# Nanobody changes at the surface of GreA

A lysine on a strand of the bacterial transcription elongation factor GreA was the most distinctive residue of the modelled site, with a nanobody's side chains gathered around its long stem and charged tip. The GreA sequence came from Bacteria candidate phyla and may represent one domain. All structures and binding outcomes here were computed, and none was measured.

Target sequence: MKEKIVLTKGKIEELEKELKLLEGTKRKELGKTLEQARLSDVSEDTDAVIAVMGDIEKVDLRIAEIKDILENAEVLSKKGCSVNKVQVGSEVKVKVGNKTLSFNIVSEVESDPSANKISDNSPLGKALLKAKKGDSVKLQIDGRDVEYKVMDIC

Starting nanobody sequence: QVKLQQSGGGLVQPGGSLRLSCAASESIFSFDVMGWYRQAPGNQRELVATILDGRITNYADSVKGRFTISRDNAKNTVYLQMNNLEPGDTAVYYCNLDVISGGTVVGDYWGQGTQVTVSS

Predicted starting complex, target first:
Amino acid sequence: MKEKIVLTKGKIEELEKELKLLEGTKRKELGKTLEQARLSDVSEDTDAVIAVMGDIEKVDLRIAEIKDILENAEVLSKKGCSVNKVQVGSEVKVKVGNKTLSFNIVSEVESDPSANKISDNSPLGKALLKAKKGDSVKLQIDGRDVEYKVMDIC
Amino acid sequence: QVKLQQSGGGLVQPGGSLRLSCAASESIFSFDVMGWYRQAPGNQRELVATILDGRITNYADSVKGRFTISRDNAKNTVYLQMNNLEPGDTAVYYCNLDVISGGTVVGDYWGQGTQVTVSS
Repeated sequence: MKEKIVLTKGKIEELEKELKLLEGTKRKELGKTLEQARLSDVSEDTDAVIAVMGDIEKVDLRIAEIKDILENAEVLSKKGCSVNKVQVGSEVKVKVGNKTLSFNIVSEVESDPSANKISDNSPLGKALLKAKKGDSVKLQIDGRDVEYKVMDIC
Repeated sequence: QVKLQQSGGGLVQPGGSLRLSCAASESIFSFDVMGWYRQAPGNQRELVATILDGRITNYADSVKGRFTISRDNAKNTVYLQMNNLEPGDTAVYYCNLDVISGGTVVGDYWGQGTQVTVSS
């Protein structure tokens, strides 16, 4: 039995939209392209046919991946900043060195480095899960120990 | 021993832009914490931007949406892009690097400071 994946409602809707596009428009367009490539060279496979078949395989793999994610998805339920430990969906404020930073712990599917969203599967995300306000969490990075003190959880 | 060499800064009119640079003499690692501070005359030094892991960035409320901190690991350089500058942004800007080992700060390095003046 596969582990459930916690996702926001918005991410679920985004994945459903992508699935519809891939199964419909994109797959149909590639099918037409493959048919046209084969009609141009009926005696043997060409580089064009091989390339289109590769594109179809990539689309089919993505379709399967999205279906698996959606089948195992749970909608994130979070109420305000009244949490006592870090969980997926938490905004965590940490002290590291002489500086304080905030970021979000999210599922791997929602990880976005440019939006300060740290995967729950990353070394830092894993180490912070279930930590409480005031806890210190240590990671060994590049041969050095780095300590992150949890200052606040929202 | 890390040396931080700052460049950029100067005089600009309100609404203008400046880009500050801070080059480190040694490699900056993803776990090293870098930030930009500023100090106006008669005031305490305040943290305005922080970067960790090359991608986790935090900003003081007074500069959010106007300032952007970034890092180029190939050049060992951290930047502060300052847009839509206001007279209240006038200060000496300092870059800072925290080097951490064994759960403690083992190196706390500062650049020499760069004057930014926003004047009508």

Residues were numbered sequentially along each chain, without an antibody numbering scheme. Each candidate carried one change to the nanobody and was compared with the baseline, the best design up to that point.

## Gly54 to Glu

Changing Gly54 to Glu in CDR2 gave a predicted gain. Neither residue made steady contact with the target, so the contacts did not explain the result. Glu54 entered the baseline and was present in all later candidates.

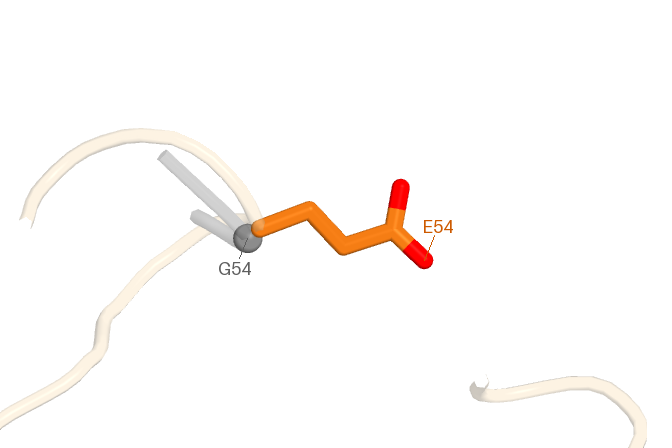
Gly54 to Glu, with the old residue gray and the new one orange; target residues, blue in the close-ups, are too distant to appear here. Only one of the repeated predictions is pictured each time, with dashes for its possible hydrogen bonds; the text follows the consensus of the predictions, so the two can differ.

## Asp53 to Gly

Asp53 to Gly, one position earlier in CDR2, was computed to be unfavorable. The aspartate had no lasting target contact, yet the candidate could not be placed on GreA with confidence. Glycine may have loosened the loop that presented the neighboring contact residues.

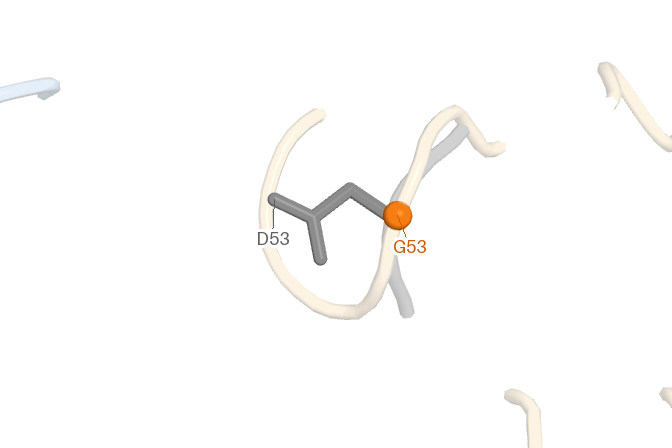
Asp53 to Gly, with no target residue near enough to be drawn.

## Val105 to Ser

The modelled interaction got weaker when Val105 in CDR3 became Ser. Valine had rested against the target's Gly97, whereas serine only grazed Gly97 and Asn98. The nanobody's Val33 also lost contact with target Val96, and its Thr50 with Lys99 and Leu101. A small polar side chain probably covered the exposed backbone at Gly97 less well.

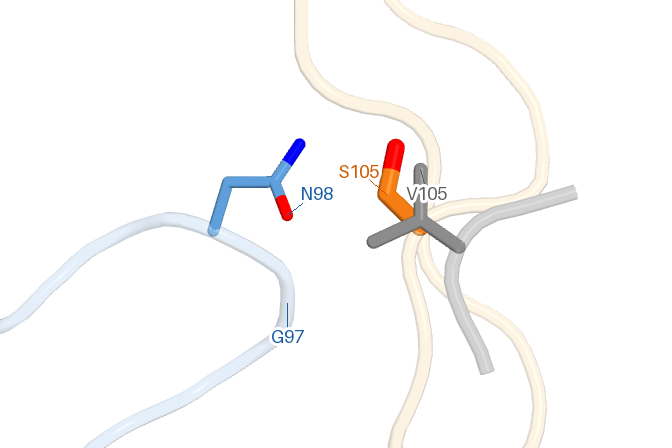
Val105 to Ser, beside target Gly97 and Asn98.

## Val33 to Leu

Replacing Val33 in CDR1 with Leu produced a large predicted loss. Valine had packed against the target's Val96 and Lys99, and no reliable binding arrangement emerged with leucine. Since both are hydrophobic, the longer, differently branched side chain was the likely problem.

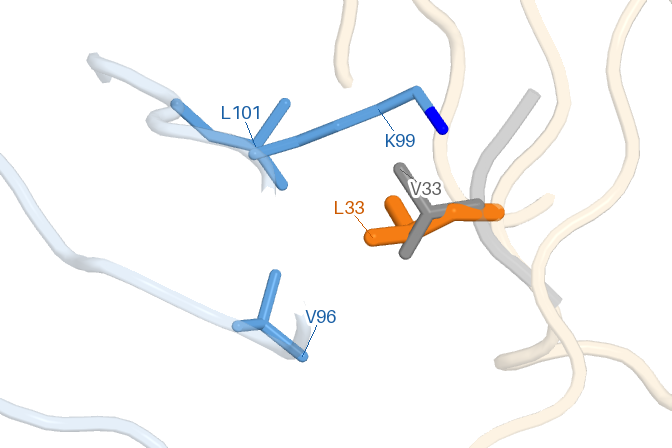
Val33 to Leu, with target Val96, Lys99 and Leu101.

## Asp98 to Leu

For Asp98 to Leu in CDR3, the predicted effect was strongly negative. The aspartate had formed a salt bridge with the target's Lys99, lain against Asn98 and hydrogen-bonded to that residue's backbone. Leucine could supply neither polar interaction, which plausibly explained why the model no longer settled on a pose.

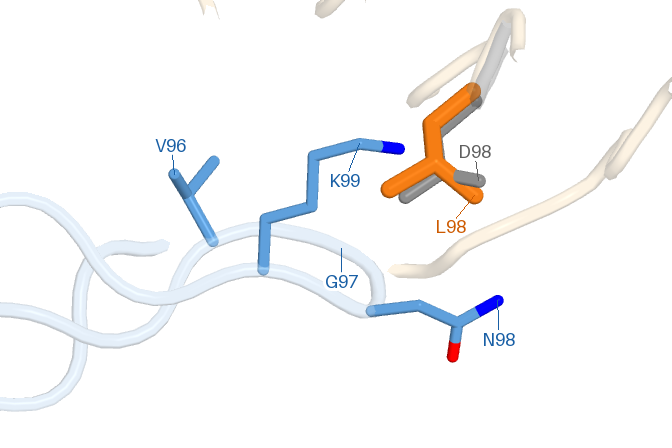
Asp98 to Leu, laid onto the earlier design's pose, with target Val96, Gly97, Asn98 and Lys99.

## Ile56 to Gln

Ile56 to Gln in CDR2 was computed to be highly unfavorable. Isoleucine had occupied a hydrophobic patch formed by the target's Leu101, Phe103 and Ile118, and the glutamine candidate's position was uncertain. An amide would probably have given up water there without finding hydrogen-bond partners in return.

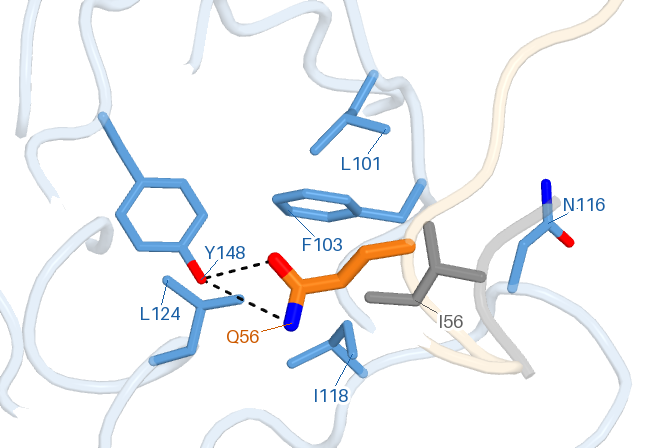
Ile56 to Gln, near target Leu101, Phe103, Ile118 and Leu124.

## Phe31 to Tyr

With Phe31 in CDR1 changed to Tyr, the modelled interaction was essentially unchanged. In the baseline, phenylalanine had packed against the target's Ile141. Tyrosine kept that contact, added Asp142, Arg144 and Val146, and hydrogen-bonded to Arg144. The nanobody's Asp98 also gained a hydrogen bond to target Asn98. These additions brought no net predicted benefit, perhaps because exposed polar groups were already well satisfied by water. The baseline kept Phe31.

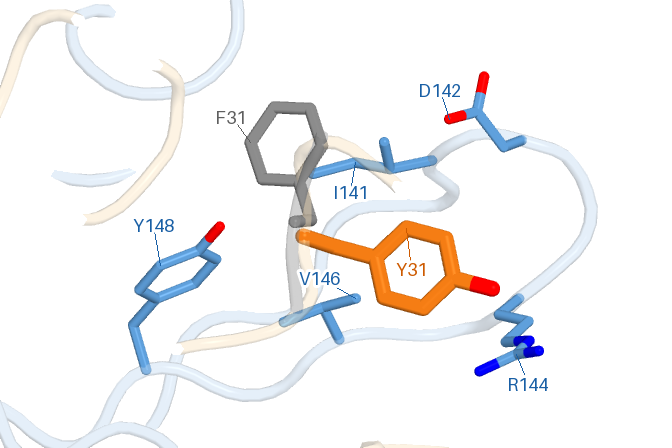
Phe31 to Tyr, among target Ile141, Asp142, Arg144 and Val146.

## Gly102 to Leu

A large predicted loss followed the change of Gly102 to Leu in CDR3. Glycine had made backbone-to-backbone hydrogen bonds with Asp145 and Glu147 on a target strand, while the leucine candidate lacked a dependable pose. This close pairing may have required a backbone shape or clearance that only glycine allowed.

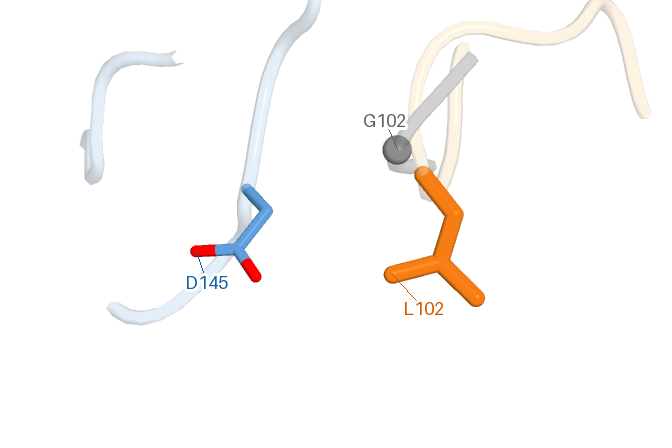
Gly102 to Leu, next to target Asp145.

## Gly103 to Tyr

Gly103 to Tyr made the modelled interaction much weaker. The backbone of this second CDR3 glycine had hydrogen-bonded to the target's Glu147, and with tyrosine the complex could not be modelled confidently. The substitution may have restricted the loop's shape or crowded its approach to the strand.

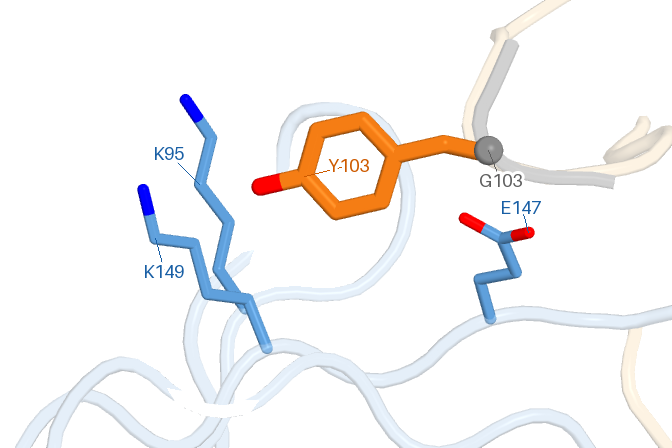
Gly103 to Tyr, with target Lys95, Glu147 and Lys149.

## Ser101 to Leu

The predicted effect of Ser101 to Leu, also in CDR3, was strongly negative. Serine had only brushed the target's Asp145, too little contact to explain why the candidate had no trustworthy pose. A bulky nonpolar group may have suited the charged surroundings poorly or disturbed the adjacent glycines.

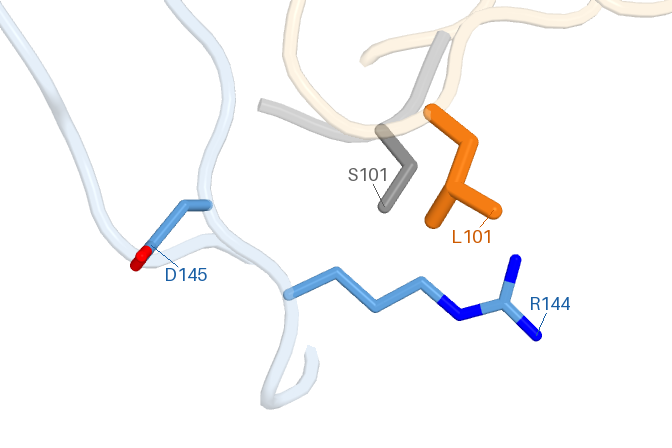
Ser101 to Leu, near target Arg144 and Asp145.

## Gly102 to Trp

Gly102 to Trp was computed to be very unfavorable. As with leucine, glycine's backbone pairing with target Asp145 and Glu147 gave way to an uncertain placement. Similar results for an aliphatic and an aromatic residue suggested that the position could not accommodate bulk, although small side chains were not tested.

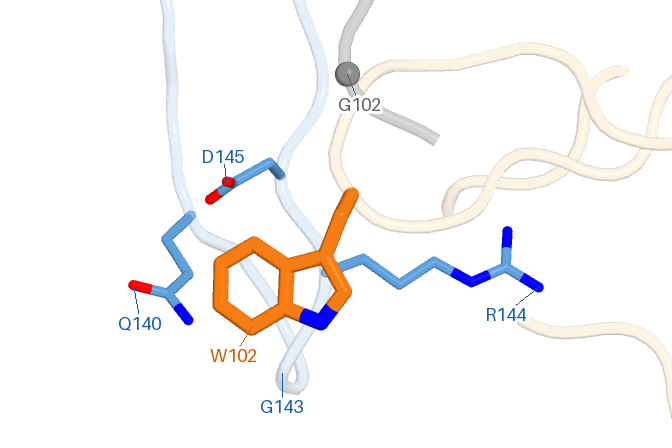
Gly102 to Trp, laid onto the earlier design's pose, with target Gln140, Gly143, Arg144 and Asp145.

## Thr50 to Gly

Changing Thr50 to Gly in CDR2 led to a large predicted loss. Threonine had touched both Lys99 and Leu101 of the target, and without it no convincing pose was found. Removing the side chain probably left a gap between the lysine and the hydrophobic patch, and may also have made the nanobody's strand less stable.

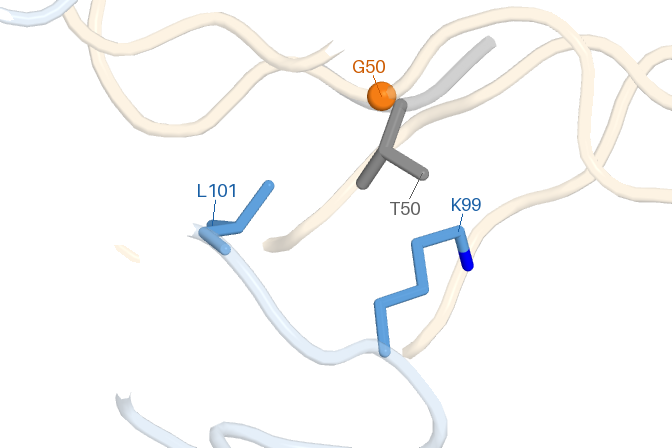
Thr50 to Gly, opposite target Lys99 and Leu101.

## Val33 to Ile

The modelled interaction got weaker with Val33 changed to Ile, though less so than with leucine. Isoleucine preserved the contacts with target Val96 and Lys99, while the nanobody's Phe29 newly reached Ile141 and its Leu52 reached Tyr148. However, its Thr50 lost contact with Leu101, and its Asp98 lost both its packing against target Asn98 and its hydrogen bond to that residue's backbone. Both replacements pointed to a space sized for valine, with isoleucine's valine-like branching perhaps limiting the disruption.

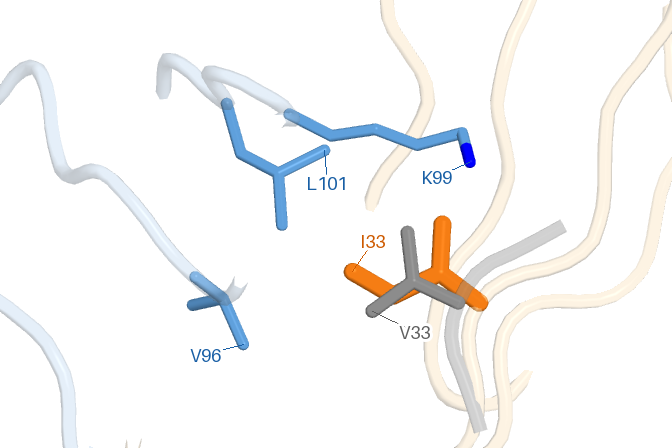
Val33 to Ile, with target Val96, Lys99 and Leu101.

## Val105 to His

Val105 to His had a strongly negative predicted effect. Valine's contact with target Gly97 was replaced by no well-defined arrangement. Together with the serine result, this suggested a preference for a compact nonpolar side chain over a polar one, whether smaller or larger.

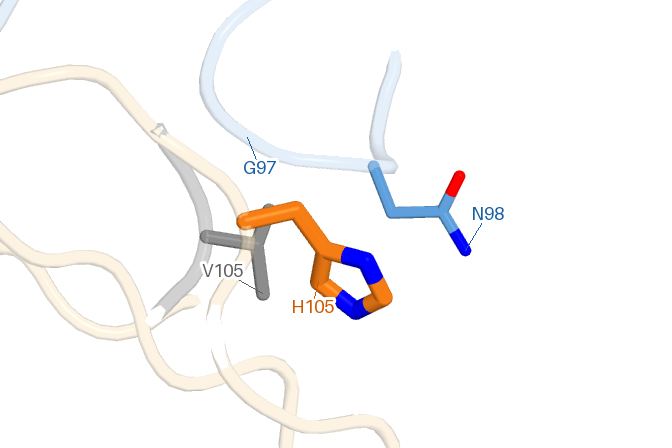
Val105 to His, beside target Gly97 and Asn98.

## Gly103 to Pro

Substituting Pro for Gly103 gave a predicted loss, smaller than that with tyrosine. The backbone hydrogen bond to target Glu147 disappeared, and proline made no persistent target contact. Proline has no backbone NH, but tyrosine has one and fared worse, so the loss of glycine's flexibility or small size was the likelier shared cause.

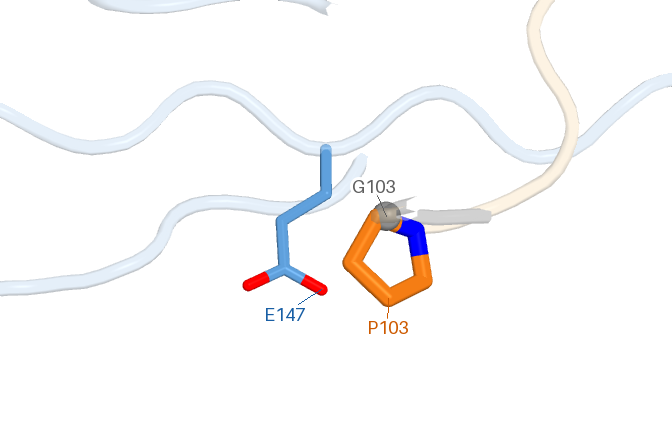
Gly103 to Pro, near target Glu147.

## Asn58 to Ile

Asn58 to Ile in CDR2 produced a large predicted gain. Asparagine had touched the target's Leu101 and hydrogen-bonded to the backbone of Ser102. Isoleucine gave up that bond and packed against Leu101, Phe103 and Ile118, so fuller burial of the hydrophobic patch probably outweighed the lost polar contact.

The rest of the interface shifted too. The nanobody's Ser30 gained a hydrogen bond to target Asp142, its Leu47 met Lys99, and its Leu52 met Tyr148. Its Asp32 lost a salt bridge with Arg144, its Val33 left Val96, and its Ile56 left Ile118. The change was carried forward.

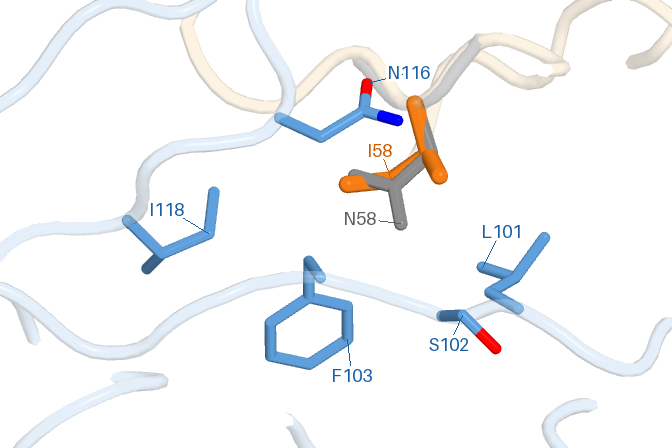
Asn58 to Ile, with the old binder laid onto the new pose, near target Leu101, Ser102, Phe103 and Ile118.

## The final design

The best design overall combined Gly54 to Glu with Asn58 to Ile. It was computed to be far more favorable than the starting nanobody, with moderate confidence in the predicted interface.

Final nanobody sequence: QVKLQQSGGGLVQPGGSLRLSCAASESIFSFDVMGWYRQAPGNQRELVATILDERITIYADSVKGRFTISRDNAKNTVYLQMNNLEPGDTAVYYCNLDVISGGTVVGDYWGQGTQVTVSS

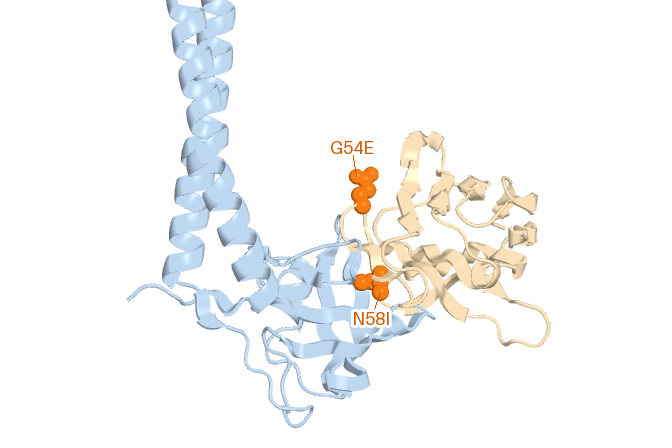
The final complex, with GreA pale blue, the nanobody pale orange and the side chains that differ from the start as orange spheres.

## What the predictions favored against GreA

At the target's Lys99, the predictions favored an acidic partner within a close-fitting surround. The nanobody's Asp98 supplied the salt bridge and Asn96 a hydrogen bond, while Val33, Tyr37, Leu47 and Thr50 packed around the lysine. Removing the acid, enlarging Val33 and stripping the side chain from Thr50 each gave a predicted loss.

The target's hydrophobic patch favored branched nonpolar side chains in CDR2. Ile58 covered Leu101, Phe103 and Ile118, Ile56 ended up against Leu124, and Leu52 lay on Leu101 and Tyr148. At positions 56 and 58, isoleucine was preferred to the amide it was compared with.

Along the target strand bearing Asp145, the models favored backbone pairing through a small, flexible CDR3 tip, with Gly103 bonded to Asp145 in the final design. Bulky residues at nanobody positions 101 to 103 and proline at 103 were changes to avoid, as were polar replacements for Val105 and glycine at 53. Near target Ile141, either Phe or Tyr served at position 31, where extra contacts alone did not improve predicted binding.